Client: The target is a thioesterase family protein from Mycobacteriales: MSGQAGGRSESGGQAGGRSESGSPFQDLTTLERQGDDVFGATIADTWTIGPKVHGGAMMALCGAAAEQRLAVPDVLPLAVSANYLNAPDPGPVTLETVVRKQGRRVSHVDVVLSQNGKPAVRAVVTLGVPDSQAPRHTVGSSSMSASPPDDASAVAAGHPMAEIVHVATGCDMRIDPSSAHFLTGAVGESEIRLWVRPRPDDEADPTTAALFAIMTGDISPPATMNRGMFGWAPTVQLTTYLRRRPAPGWLRVVASSTVIGETWFEEDHTVVDSTGAVVVQSRQLAMVPFN

The starting minibinder has 81 residues: DVKREIYNLMYEAAYGPPGFKDDLTPEEWELLEEIVKLLKEAFKLLKKLEDGDDEDKEEIKKKMRKIAKEIKKKIKELRAL

Predicted complex (target, then binder):
């Protein structure tokens, strides 16, 4: 539902309808330090689906807060495990951090994202230096082309679907139509494939690009739609791994589900960058839409 | 473009609010159930539109426009709660 889409609330500060920059994701993840352990952010209307803030955007915010709390060169979120408690509106939020361990190679930071005193996300962030050399072993790369073909279904700025999937106005998003069976009224495999790319200025900043890749761990429409199961499929828990810094270019996302139960289903994202390297892997637990 | 509008409404319903059961009133649940029912109807019509001959397509599109209008109305009612 896009009722509060656009962040029209003007209480206490400017709602997110002010973002018109060439670096909208960097704007999102540039936090204001409000104390030793507390950060503020203002979530623009861009980072919503319908009236509520996108779960992947909140996960990236939690990662950003943990990274900035440590402020150690080259140390990034390697794992973000988020429990989603409430869906905030666009606008001001706070991120409270607790450093649980700061080690030589591994650090752990807890983060709570809140709005108006109400917790929305509780995250556990594991931090370290991402791998940068060729993998010692890998089982392959994506079957997706390195860039979207001309017939990919754009969900970009100016597209009518962007009236609801507002995240698509903050980046470039293209759906592989052969994987989106729900778009033709068909039922097919519980797998959706899409290409996603940050804006050029967001891509140019390495930390911003890494946090953007983390957001893409929760970027696909739910795979239940390809099974003809429509309605709410809310994420309740999500774990995302950043395996390496993404190279510039399109991110290739495969989202899939193995078991859709009567109440619960899981959904994995595997994200491959322009060079063919796996940069993000995620798994979420979500609720099957009723009836 | 009624197909595009139905796709938008399907996305909206799929990305409903998290925190889910404890955060929704019975009225909100009822409206969401009605929206989902209408989307299921639209999905069936979308399939008929893709499979049917040209003679039936305008009648199917008329039905889809009526459904889209009803879904938009219920979304507006949901926002007002």
């Amino acid at each position: 539902m896009s009722g509060q889409a656009g962040g029209r609330s003007e209480s206490g500060g400017q709602a997110g309808g002010r973002s018109e920059s060439g670096s909208p994701f960097q704007d999102l993840t540039t936090l204001e330090r409000q104390g030793d352990d507390v950060f503020g952010a203002t979530i623009a209307d861009t980072w919503t689906i319908g009236p509520k803030v996108h779960g992947g955007a909140m996960m990236a915010l939690c990662g950003a807060a943990a990274e900035q709390r440590l402020a150690v060169p080259d140390v990034l979120p390697l794992a973000v495990s988020a429990n989603y408690l409430n869906a905030p509106d666009p606008g001001p939020v706070t991120l409270e951090t607790v450093v649980r361990k700061q080690g030589r190679r591994v650090s752990h930071v807890d983060v709570v994202l809140s709005q108006n005193g109400k917790p929305a996300v509780r995250a556990v962030v594991t931090l370290g230096v991402p791998d940068s050399q060729a993998p010692r072993h890998t089982v392959g790369s994506s079957s997706m082309s390195a860039s979207p073909p001309d017939d990919a279904s754009a969900v970009a700025a100016g597209h009518p679907m962007a009236e609801i999937v507002h995240v698509a106005t903050g980046c470039d998003m293209r759906i592989d139509p052969s994987s989106a069976h729900f778009l033709t009224g068909a039922v097919g495999e519980s797998e959706i494939r899409l290409w996603v790319r940050p804006r050029p200025d967001d891509e140019a900043d390495p930390t911003t690009a890494a946090l953007f890749a983390i957001m893409t761990g929760d970027i696909s429409p739910p795979a239940t739609m390809n099974r003809g199961m429509f309605g709410w499929a809310p994420t309740v828990q999500l774990t995302t791994y950043l395996r390496r810094r993404p190279a510039p270019g399109w991110l290739r996302v495969v989202a899939s589900s193995t078991v859709i139960g009567e109440t619960w289903f899981e959904e994995d994202h595997t994200v491959v960058d322009s060079t063919g390297a796996v940069v993000v892997q995620s798994r979420q637990l979500a609720m099957v839409p009723f009836n | 473009d009624v197909k595009r509008e139905i796709y938008n409404l399907m996305y909206e319903a799929a990305y409903g609010p998290p925190g889910f059961k404890d955060d929704l009133t019975p009225e909100e649940w009822e409206l969401l159930e009605e929206i989902v029912k209408l989307l299921k109807e639209a999905f069936k019509l979308l399939k008929k539109l893709e499979d049917g001959d040209d003679e039936d397509k305008e009648e199917i599109k008329k039905k889809m426009r009526k459904i889209a209008k009803e879904i938009k109305k219920k979304i507006k009612e949901l926002r007002a709660l």

Which site are we discussing?

Consultant: A largely hydrophobic surface including target residues Pro160 to Val165, Phe182 to Ala186, Pro221, Pro222, Met225, Phe230 to Ala233, and Phe290. Every structure and effect here is predicted, with no binding measurements behind it. The starting design, our initial reference, cannot be placed reliably on the target.

Client: What do the binder edits L32N in helix 2 and K74Q in helix 3 do?

Consultant: The mutant underperforms in silico. Its placement is also uncertain, so contacts offer no explanation.

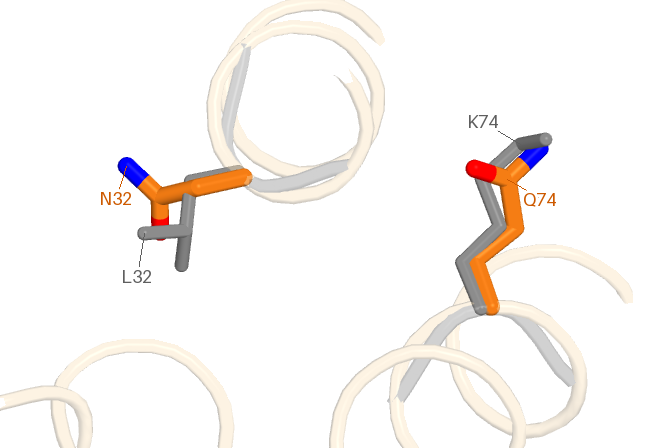
L32N and K74Q, with the old binder overlaid on the new pose and no target residue near enough to draw (close-ups show old side chains gray, new ones orange, target residues blue). These views use one predicted model apiece and draw its polar contacts as dashes; the text goes by what most predictions agree on, which may be fewer bonds.

Client: And F20M, in the loop, with E33A in helix 2?

Consultant: Expected affinity is essentially unchanged. Met20 grazes target Trp232 and Ala33 meets target Phe290, but these nonpolar contacts bring no evident advantage.

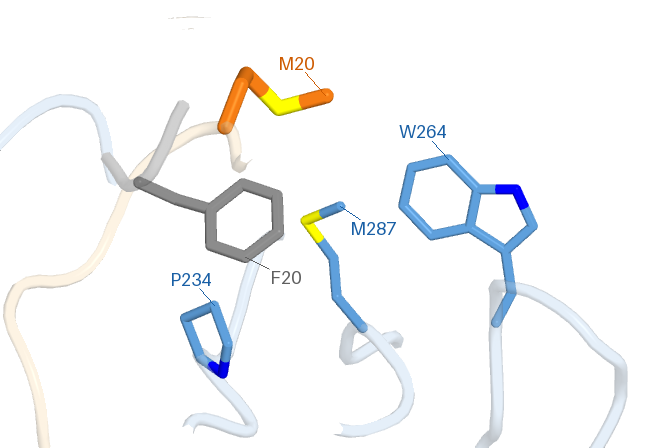
F20M with target Pro234, Trp264 and Met287.

Client: What about N8S, L32I and K74S, one in each helix?

Consultant: This mutant performs like the reference in silico. It still lacks a dependable binding position.

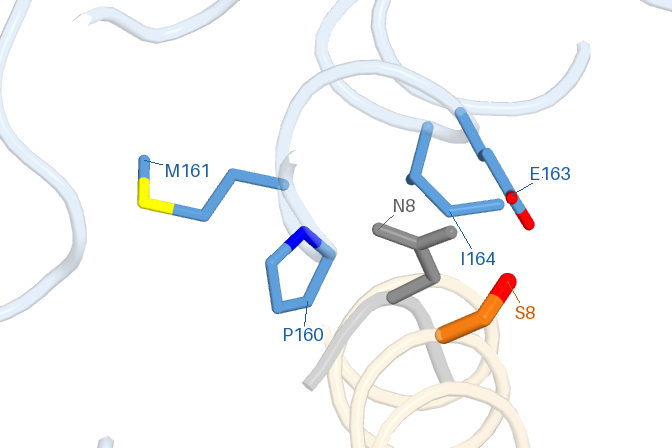
N8S with target Pro160, Met161, Glu163 and Ile164.

Client: Y15R in helix 1, with L46I in helix 2?

Consultant: The pair is expected to reduce affinity. An aromatic ring gives way to a charge and a leucine to its isomer, but the pose is too uncertain to say which matters.

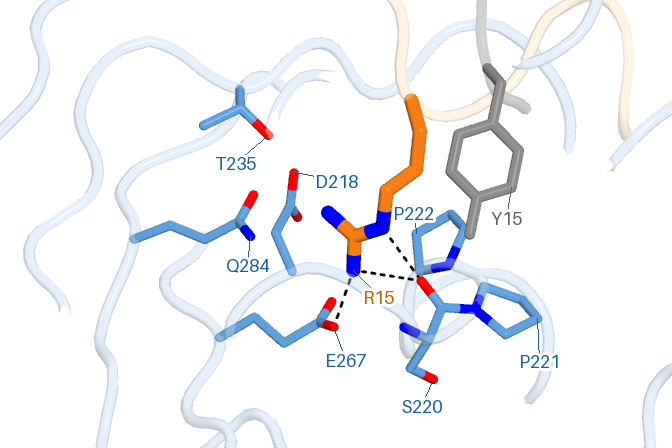
Y15R with target residues including Asp218, Pro221 and Pro222.

Client: R4H in helix 1, with F43M in helix 2?

Consultant: This mutant outperforms by a wide margin in silico and becomes the reference. A defined pose emerges: His4 rests against target His159, Pro160 and Met161, and Met43 against target Phe182 and Phe230. Flexible methionine may fit between those rings better than rigid phenylalanine, though either edit could be responsible.

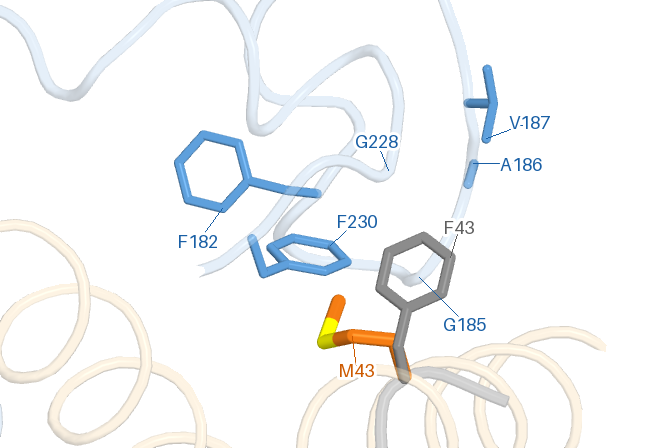
F43M with target residues including Phe182 and Phe230.

Client: How about V36Y, L46Y and K47H, all in helix 2?

Consultant: They are expected to reduce affinity sharply. In the reference, Val36 touches target Phe290, Leu46 meets Thr184 and Gly185, and Lys47 meets Gly185. With three rings there, the reliable pose disappears, perhaps through crowding.

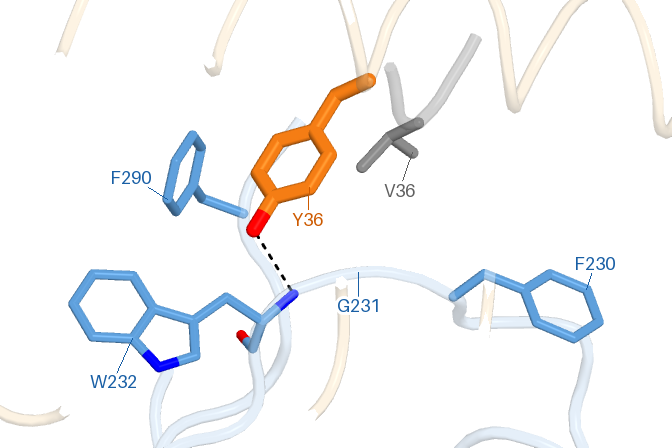
V36Y with target Phe230, Gly231, Trp232 and Phe290.

Client: E12R, F20G and L32E?

Consultant: The mutant outperforms in silico, and all three edits carry forward. Oddly, each gives up contact. Arg12 only brushes target Ile164, where Glu12 sat closely; Gly20 loses phenylalanine's contact with Trp232 and Pro234; Glu32 loses leucine's with Phe290. Meanwhile, binder His4 and Asn8 gain hydrogen bonds to target Glu163, while Asn8 releases the backbone of Pro160. That exchange may explain the gain, but no single edit can be credited.

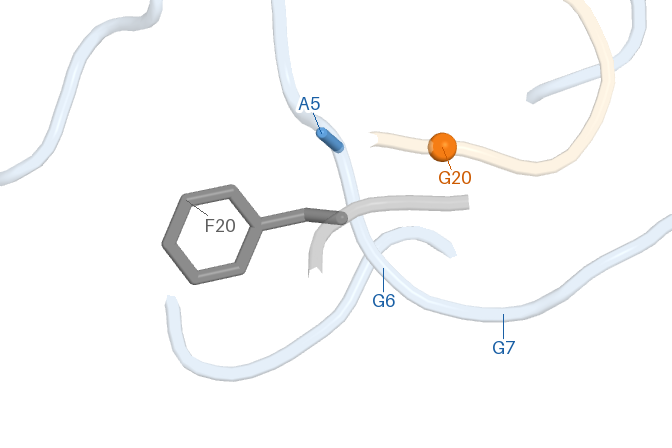
F20G with target Ala5, Gly6 and Gly7, the old binder overlaid on the new pose.

Client: What happens with H4S, Y7V and L46Y?

Consultant: A large reduction in affinity is expected. Ser4 loses histidine's hydrogen bond to target Glu163, and Val7, lacking a hydroxyl, loses tyrosine's to the backbone of target Leu183. Tyr46 bonds to that backbone instead, but the pose shifts and binder Asn8 also leaves Glu163. Helix 1 seems to need its polar anchors.

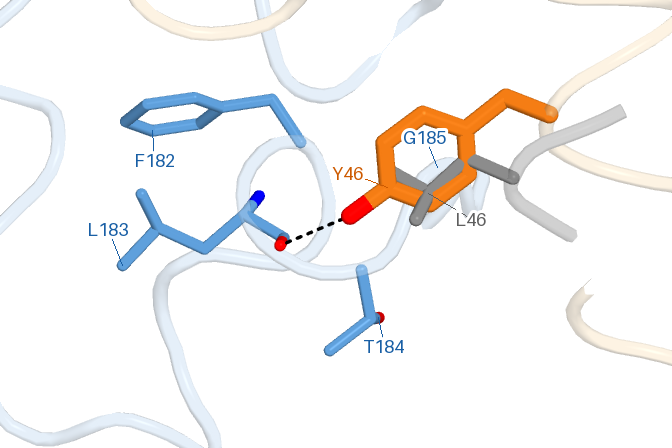
L46Y with target Phe182, Leu183, Thr184 and Gly185.

Client: N8Q with K72R?

Consultant: These edits are expected to enhance affinity, giving a new reference. Like asparagine, Gln8 hydrogen-bonds to target Glu163 and leans on Ile164. Position 72, in helix 3, has no persistent target contact either way. The longer amide may reach more comfortably, but the unchanged contacts cannot establish that.

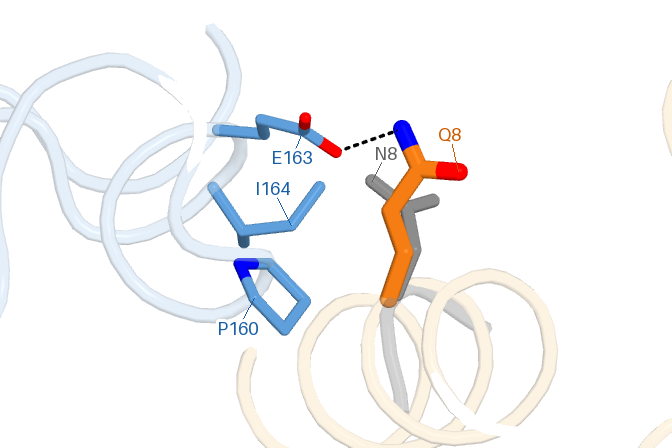
N8Q with target Pro160, Glu163 and Ile164.

Client: K21E in the loop, with L46Y?

Consultant: It underperforms heavily in silico, and the pose becomes unreliable. Lys21 has no lasting target contact in the reference, whereas Leu46 lies against target Thr184. All three mutants with Tyr46 fall far behind, suggesting the ring is too bulky, although it never appears alone.

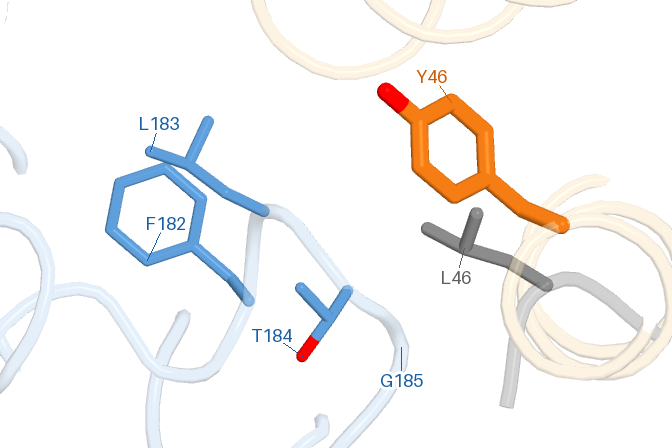
L46Y beside target Phe182 through Gly185.

Client: G16Q and K21D, both in the loop?

Consultant: Affinity is expected to fall. Gly16 skims target Trp232, while Gln16 reaches Gly50 and Pro51. Position 21 stays clear of the target, and binder Val36 loses target Gly231. The loop may need glycine's flexibility more than added contact.

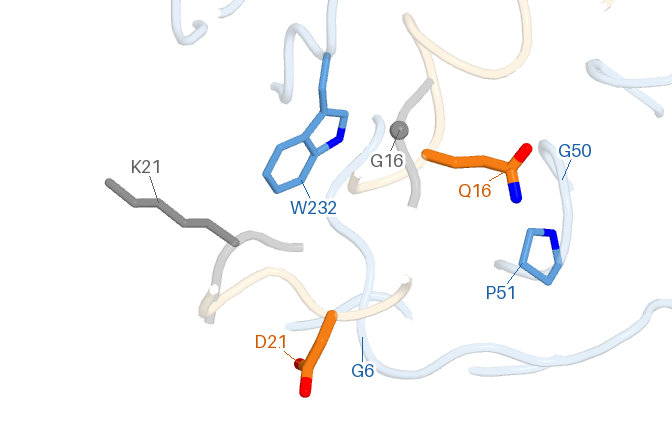
G16Q and K21D with target Gly6, Gly50, Pro51 and Trp232.

Client: Y11F with V36N?

Consultant: The mutant underperforms in silico. Phe11 keeps tyrosine's contacts with target Met161, Ile164, Phe182 and Met225 but loses Pro160. Asn36 trades valine's contacts with Gly231 and Phe290 for Asn291. Lost hydrophobic packing may outweigh a new backbone hydrogen bond between binder Ala14 and target Phe230.

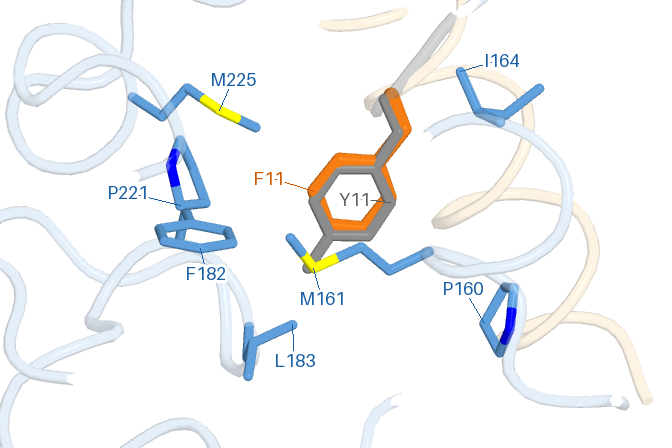
Y11F with target residues including Pro160, Met161, Ile164, Phe182 and Met225.

Client: W29E and E50V, in helix 2?

Consultant: Expected affinity holds about level, so the reference stays. Trp29 lies on target Trp232, whereas Glu29 meets Phe290; either residue at 50 touches Thr184. The pose shifts, and new loop contacts, including a hydrogen bond from binder Pro17's backbone to Trp232, may offset the missing ring.

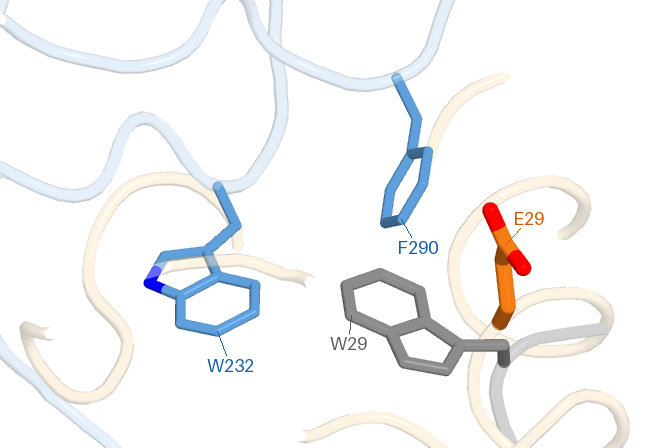
W29E with target Trp232 and Phe290.

Client: G16Y, K37R and L39I?

Consultant: Together they are expected to reduce affinity. Tyr16 reaches target Gly50, Pro51 and Ile164, but binder Trp29 loses Trp232. Ile39 keeps leucine's contact with Phe230, and position 37 still has no stable partner. As with glutamine, a side chain at 16 may disturb the loop, though neither substitution is isolated.

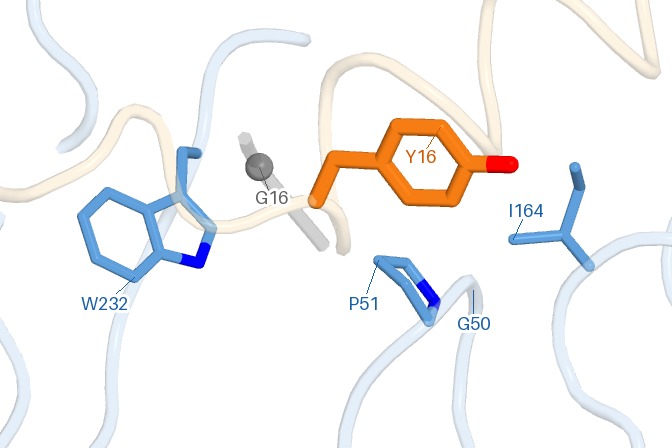
G16Y with target Gly50, Pro51, Ile164 and Trp232.

Client: Which design comes out best overall?

Consultant: The one carrying R4H, N8Q, E12R, F20G, L32E, F43M and K72R. It far outperforms the start in silico, with a confidently predicted interface: DVKHEIYQLMYRAAYGPPGGKDDLTPEEWELEEEIVKLLKEAMKLLKKLEDGDDEDKEEIKKKMRKIAKEIRKKIKELRAL

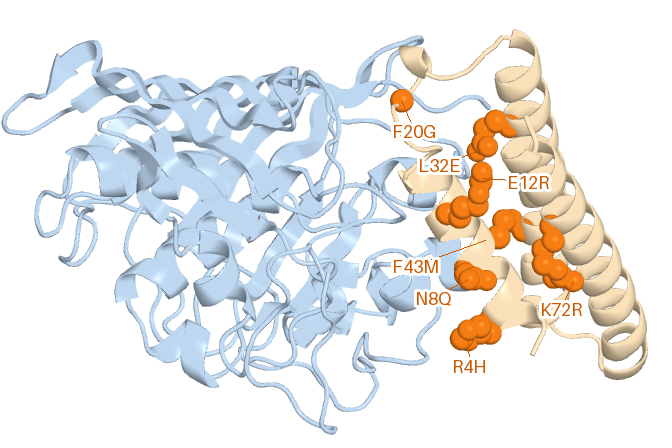
The final complex, target pale blue and binder pale orange, with side chains that differ from the start as orange spheres.

Client: So what does this target want from a binder?

Consultant: The predictions favor hydrophobic packing framed by hydrogen bonds. In helix 1, His4 and Gln8 supply polar groups to target Glu163, and Tyr7 bonds to the backbone of Leu183. Met10 and Tyr11 cover target Phe182 and Met225, and Tyr15 covers Ile49, Val165, Pro221 and Pro222. The small Ala13 and Ala14 pair their backbones with target Trp232 and Ala233.

In helix 2, they favor nonpolar side chains without rings: Val36 against target Gly231 and Phe290, Leu39 and Met43 against Phe230, and Leu46 against Thr184. Since edits come in groups, individual preferences remain inferences. The predictions argue against tyrosine at binder position 46, tyrosine or asparagine at 36, replacing Gly16 just to add contact, and stripping the hydrogen-bonding groups from positions 4 and 7.